Client: My target is an antibiotic biosynthesis monooxygenase from the Terrabacteria group, possibly just one domain of it: MGFRRAPLNDLYTHGRWVVKEGAQEKLRAAWQEFAEWTSENVPGAIPGQARLLEDLDDPRVFYSFGPWESLEAIAAWRANPGFQERIGRIREVLDSVETHTLRTVVAR

The starting design is a nanobody, numbered sequentially along its chain: EVQLVESGGGVVQPGGSLRLSCVASRISYRIKTMAWYRQTPGNQRDWLATIFRGGITVYADSVKGRFTVSRDNAKNTVYLQMNSLRPEDTALYYCRDDIFDYWGQGTLVTVSS

Predicted starting complex, target first:
């Protein structure tokens, strides 16, 4: 219980991903590659903590989040040509996507 | 179909100022996290600034202190205030939604004496 240090993960990116019918595995594989690329190539991505979560109440909906060191790192990630390539491929298997940039206001 | 329309470009002398606007044309599309880029002939587009949906901003080192991005969500518009302009700021300026890769056609800024 409790915090091990001052909040290590202050900033998160978040996505709500709605896949085309039957495209769940395609999203999983593409998102995994995208997360691995991000961890290896984008300064300020915090490794090992990104998650893609399945909505157990709606089988076509997934939620993601990943922590970041800074807003500058998030902006640089989005500006990276590798981001554009990968998000473009992911969009091909989606009906919709919505993203948010979040700051922790409570942590346990 | 979403169109992003940049405006406000023009010719100014070094040290001058311009304010660029970027408006999204489709009423059902609300601007989210938006970014400004610029491009000179023969080069890749350079990221300049990002404004998050809530109004927080980040800038490239090359424009910090000179450029300010702002947004008016009710008008579905993002602005780029450019001060202390230099000849090397001459470029086509674009706004962009990075998630959906929506680009405008750009607005030309020329800084020359």

How does it sit?

Consultant: Every structure and binding outcome here is computed rather than measured. The nanobody spans a helical surface and a neighbouring strand. Its framework residues Tyr37 and Trp47 rest on target Ala79, with Trp47 also covering Ala75. In CDR2, Phe52 lies against target Leu71, Ile74 and Thr101, while Arg53 makes polar contacts with the strand at Glu98, Thr99 and His100. In CDR3, Arg96, Asp98, Ile99 and Phe100 meet target Arg78, Phe83, Gln84, Arg91 and Val97.

Client: What does V58L do?

Consultant: It is predicted to bind worse. In CDR2, leucine covers target Leu71 and Glu72 just as valine does, but binder Arg53 loses its salt bridge to target Glu98 and its hydrogen bond to the Thr99 backbone. The longer side chain may displace the loop.

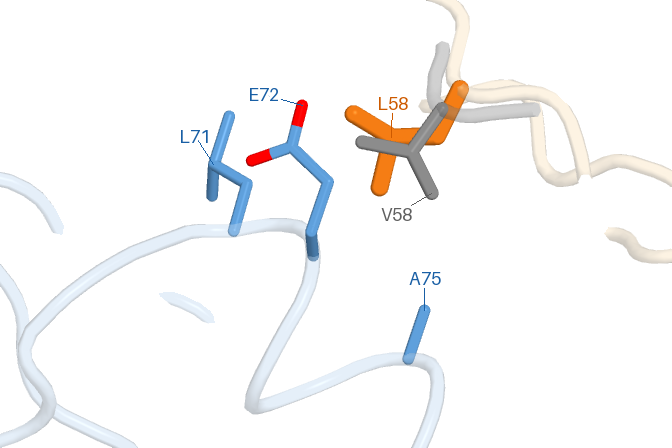
V58L beside target Leu71, Glu72 and Ala75, with the old side chain gray, the new one orange and target residues blue. In every panel, a dashed line is a polar contact in that particular model; some don't hold up in repeat predictions, and the text doesn't count them.

Client: And D98E, in CDR3?

Consultant: Predicted binding is stronger. Like aspartate, glutamate lies against target Arg78 and hydrogen-bonds through its backbone to Gln84, but it also forms a salt bridge with Arg78. The extra methylene probably brings the charge within reach. This candidate becomes the parent sequence.

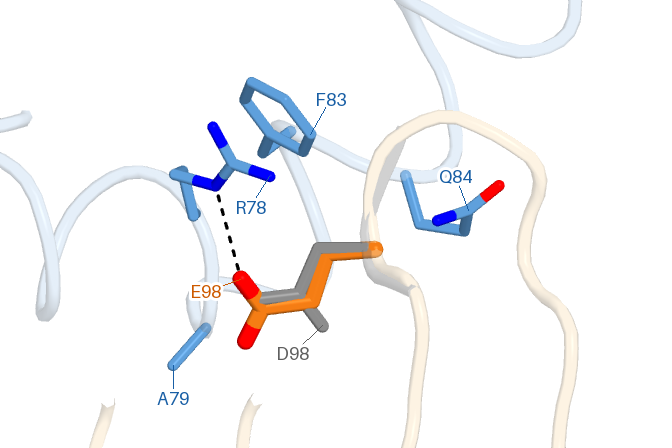
D98E with target Arg78, Ala79, Phe83 and Gln84.

Client: How about F52W?

Consultant: It scores far below the parent sequence. Tryptophan adds a hydrogen bond to target Thr101 but leaves Ile74, and the pose shifts. Binder Arg53 loses its salt bridge, and CDR3 loses contacts with target Phe83 and Gln84. The double ring seems too bulky here.

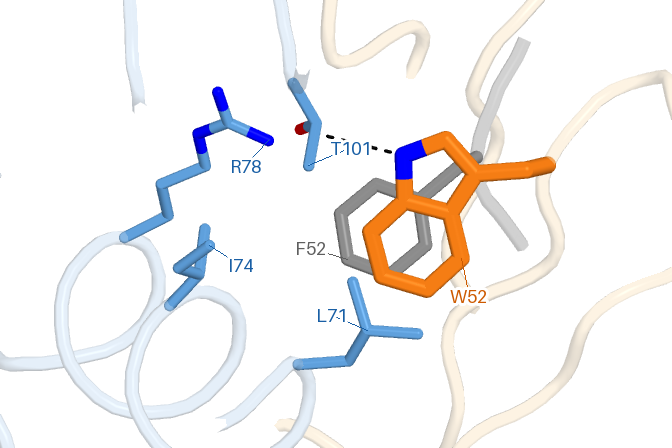
F52W among target Leu71, Ile74, Arg78 and Thr101.

Client: What happens with F100I?

Consultant: Predicted binding is much weaker. Phenylalanine rests on target Val97, whereas isoleucine only grazes Arg91, and neighbouring binder Ile99 comes off target Phe83. Branching close to the backbone may suit this part of CDR3 poorly.

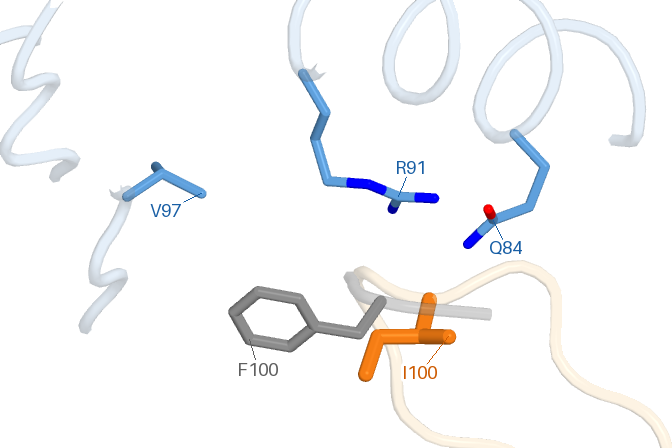
F100I near target Gln84, Arg91 and Val97.

Client: And F52L?

Consultant: This candidate is predicted to bind better. Leucine keeps only target Thr101, giving up Leu71 and Ile74, while binder Tyr37 regains a contact with target Ala79. The contacts don't readily explain the gain, though a smaller hydrophobic group may seat more easily. The parent sequence now carries D98E+F52L.

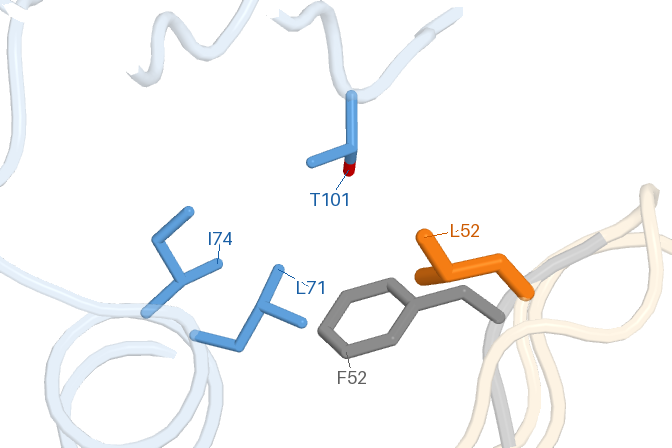
F52L beside target Leu71, Ile74 and Thr101.

Client: What about L52A?

Consultant: It scores far below the parent sequence, and no reliable binding arrangement emerges. A methyl group is presumably too short to replace leucine against target Thr101.

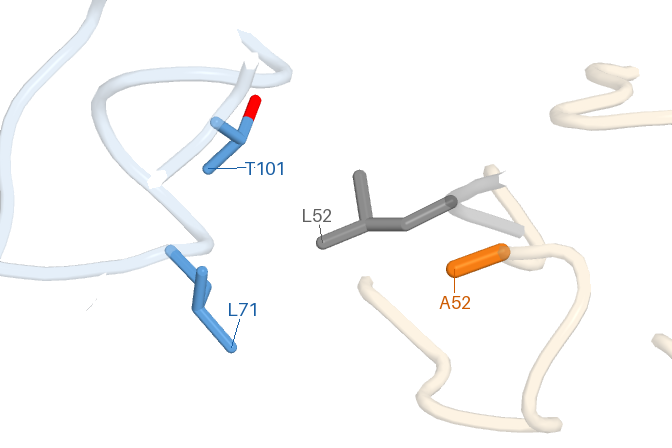
L52A with target Leu71 and Thr101.

Client: How does F100L fare?

Consultant: Predicted binding is about the same, so phenylalanine stays. Leucine only brushes target Arg91 and Val97, where the ring sits snugly, but binder Ile99 gains contact with target Arg78. Unlike isoleucine, leucine leaves the Phe83 contact intact, suggesting that shape matters more than aromaticity.

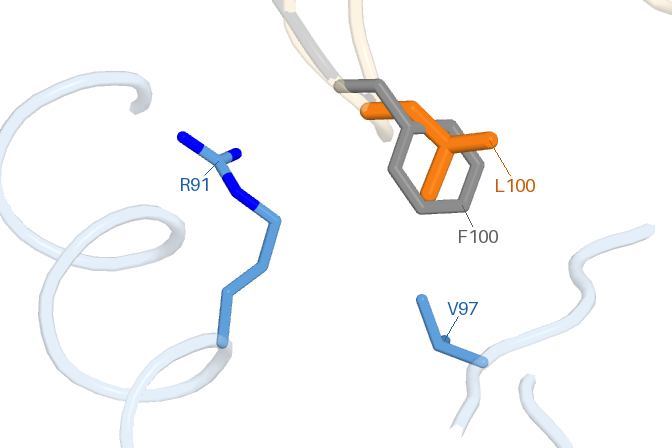
F100L next to target Arg91 and Val97.

Client: What does D101N do?

Consultant: It is predicted to bind much worse. This CDR3 aspartate hardly meets target Gln84 and Arg91, and asparagine actually sits closer against Gln84. However, binder Glu98 and Ile99 lose their backbone hydrogen bonds to those two residues, and Ile99 leaves target Phe83. The negative charge may help position the loop.

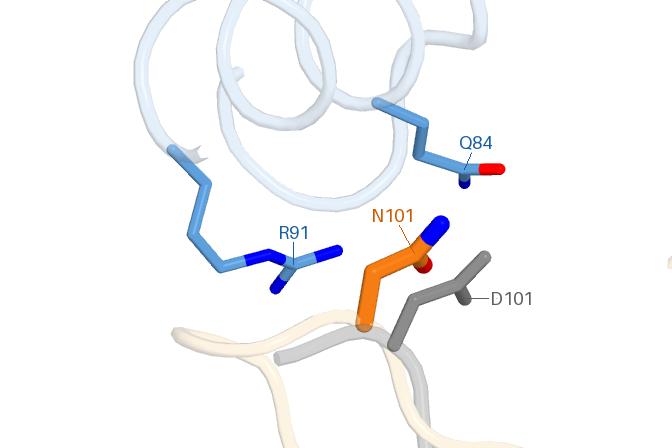
D101N near target Gln84 and Arg91.

Client: And E98S+F100D together?

Consultant: Predicted binding is far weaker, with no dependable pose. The pair removes both the glutamate against target Arg78 and the ring against Arg91 and Val97. Either loss could matter, and their effects can't be separated.

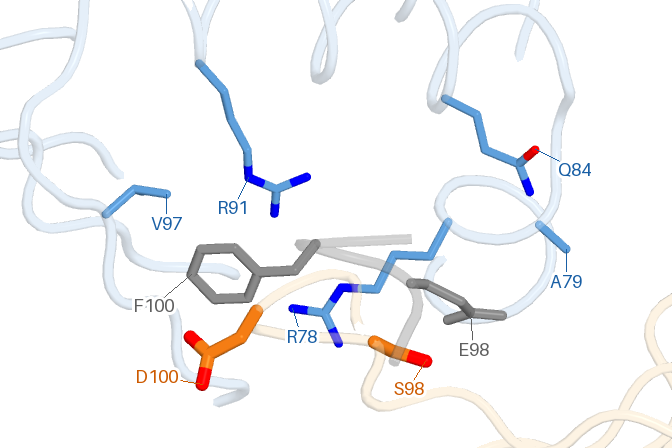
E98S+F100D with target Arg78, Gln84, Arg91 and Val97.

Client: What about I99R?

Consultant: It scores far below the parent sequence and cannot be placed with confidence. Isoleucine nestles against target Phe83 and Thr99, with its backbone bonded to Arg91. Arginine would put a long, positive side chain into a hydrophobic spot flanked by target arginines, a likely mismatch.

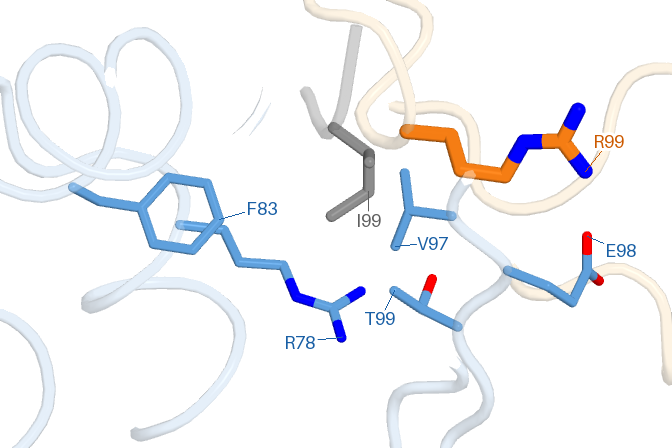
I99R laid onto the earlier design's pose, among target Arg78, Phe83, Val97 and Thr99.

Client: How does R53K+D101S compare?

Consultant: It is predicted to bind worse. Lysine keeps arginine's hydrogen bond to the target Thr99 backbone but lacks the salt bridge to target Glu98. Serine only skims target Gln84, and CDR3 loses the same contacts as with D101N. Both edits may contribute.

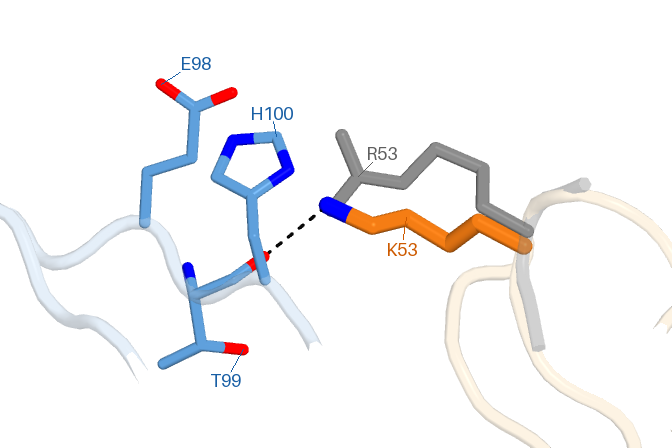
R53K beside target Glu98, Thr99 and His100.

Client: And K32E+R53N?

Consultant: Predicted binding is weaker. In CDR1, Lys32 has no lasting target contact, and glutamate there merely brushes target Thr99. Asparagine at binder position 53 loses both the salt bridge and the backbone hydrogen bond. Its shorter reach is a plausible cause, though neither edit is isolated.

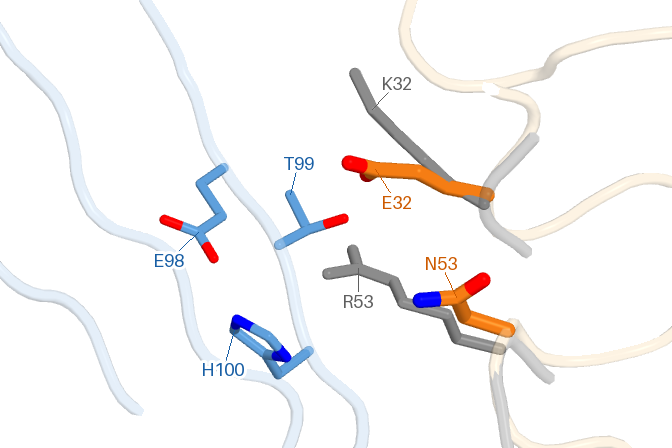
K32E+R53N near target Glu98, Thr99 and His100.

Client: What does K32P+T33E give?

Consultant: It scores above the parent sequence. Binder Thr33 hardly reaches target Arg78, but glutamate forms a salt bridge with it. Proline, like lysine, makes no steady contact, though it may stiffen CDR1. Binder Arg53 trades its salt bridge for a hydrogen bond to target His100. The new charge pair is an appealing explanation, but the credit belongs to the edits jointly, and both join the parent sequence.

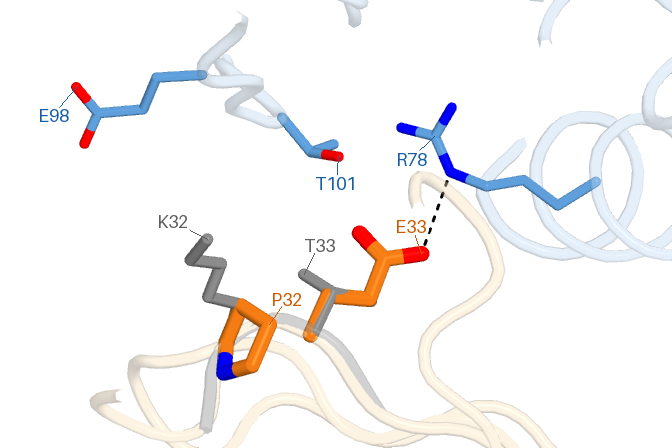
K32P+T33E with target Arg78, Glu98 and Thr101.

Client: How about R96N?

Consultant: This candidate is predicted to bind worse. Arginine lies along target Gln84, and asparagine seems too short to reach it. A new hydrogen bond from binder Glu33 to target Thr101 evidently doesn't compensate.

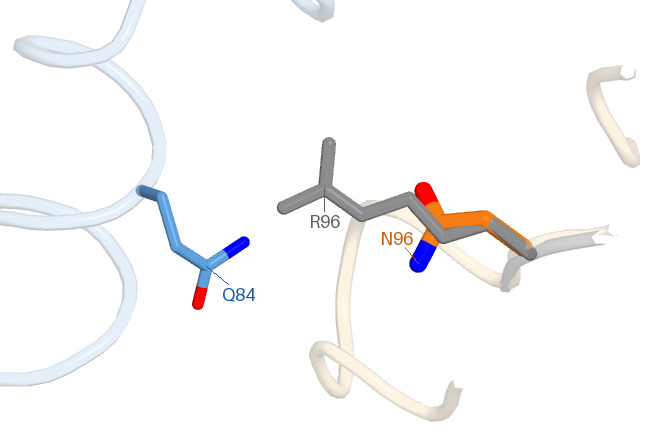
R96N beside target Gln84.

Client: And L52W?

Consultant: Predicted binding is weaker. Tryptophan adds target Leu71, Ile74 and a hydrogen bond to Thr101, but binder Arg53 loses its hydrogen bonds to target Thr99 and His100. As with F52W, the big ring appears to make its contacts at its neighbour's expense.

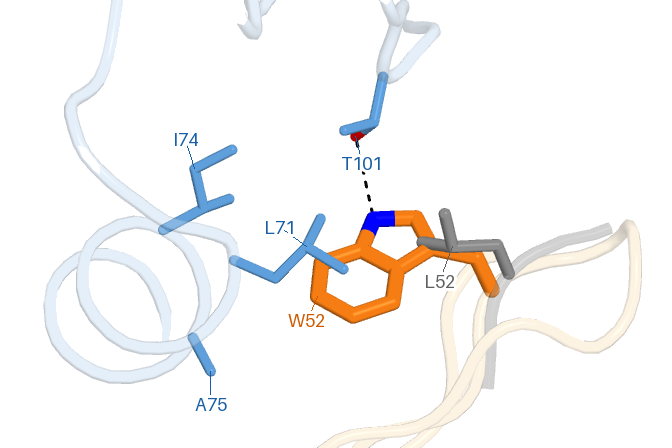
L52W among target Leu71, Ile74, Ala75 and Thr101.

Client: What happens with F100W+D101Q?

Consultant: It scores below the parent sequence. Tryptophan keeps phenylalanine's contacts and adds a backbone hydrogen bond to target Arg91, while glutamine spreads over target Phe83, Gln84 and Ile87. Yet binder Ile99 leaves Phe83 and binder Glu98 loses its bond to Gln84. Those losses accompany every replacement of Asp101, which makes glutamine a suspect without clearing tryptophan.

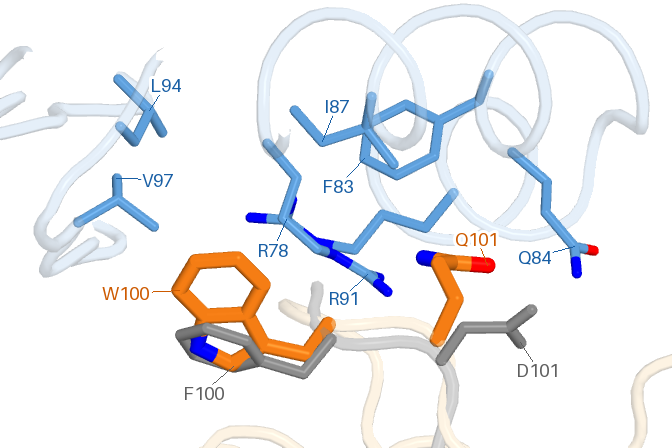
F100W+D101Q with target Phe83, Gln84, Ile87, Arg91 and Val97.

Client: And F100H?

Consultant: Predicted binding is essentially unchanged, and phenylalanine is kept. Histidine swaps the packing on target Arg91 and Val97 for a hydrogen bond to the Val97 backbone, and binder Arg53 recovers its salt bridge. These changes seem to balance.

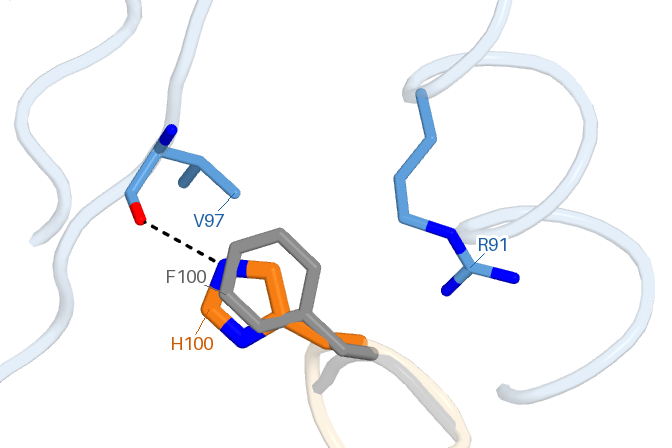
F100H beside target Arg91 and Val97.

Client: Which design comes out best overall?

Consultant: The one carrying K32P+T33E+F52L+D98E, which is predicted to bind far better than the start and has a confidently modelled interface: EVQLVESGGGVVQPGGSLRLSCVASRISYRIPEMAWYRQTPGNQRDWLATILRGGITVYADSVKGRFTVSRDNAKNTVYLQMNSLRPEDTALYYCRDEIFDYWGQGTLVTVSS

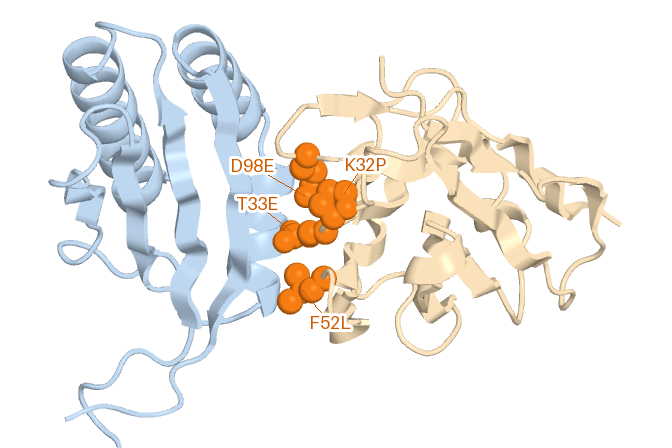
The whole final complex, with the target pale blue, the binder pale orange and side chains that differ from the start as orange spheres.

Client: So what does this target want from a binder?

Consultant: The predictions favor acidic side chains with enough reach around target Arg78. In the final model, binder Glu33 holds the salt bridge and binder Glu98 packs alongside. They also favor hydrophobic Ile99 against target Phe83 and a medium-sized leucine at binder position 52 against target Thr101. Two long binder arginines are worth keeping, Arg53 to hydrogen-bond with the target's strand and Arg96 to lie along target Gln84. Binder Trp47 and Val58 cover the helix from target Leu71 to Ala79, and binder Asp101 seems to support CDR3 despite little direct contact. Binder position 100 is more forgiving, accepting phenylalanine, leucine or histidine.

In the binder, the predictions argue against tryptophan or alanine at 52, leucine at 58, asparagine at 96, arginine at 99, isoleucine at 100 and removing the charge at 101. Above all, they favor edits that preserve the hold of CDR2 on the strand and of CDR3 around target Phe83 and Gln84, since added contacts often fail to make up for disturbing those.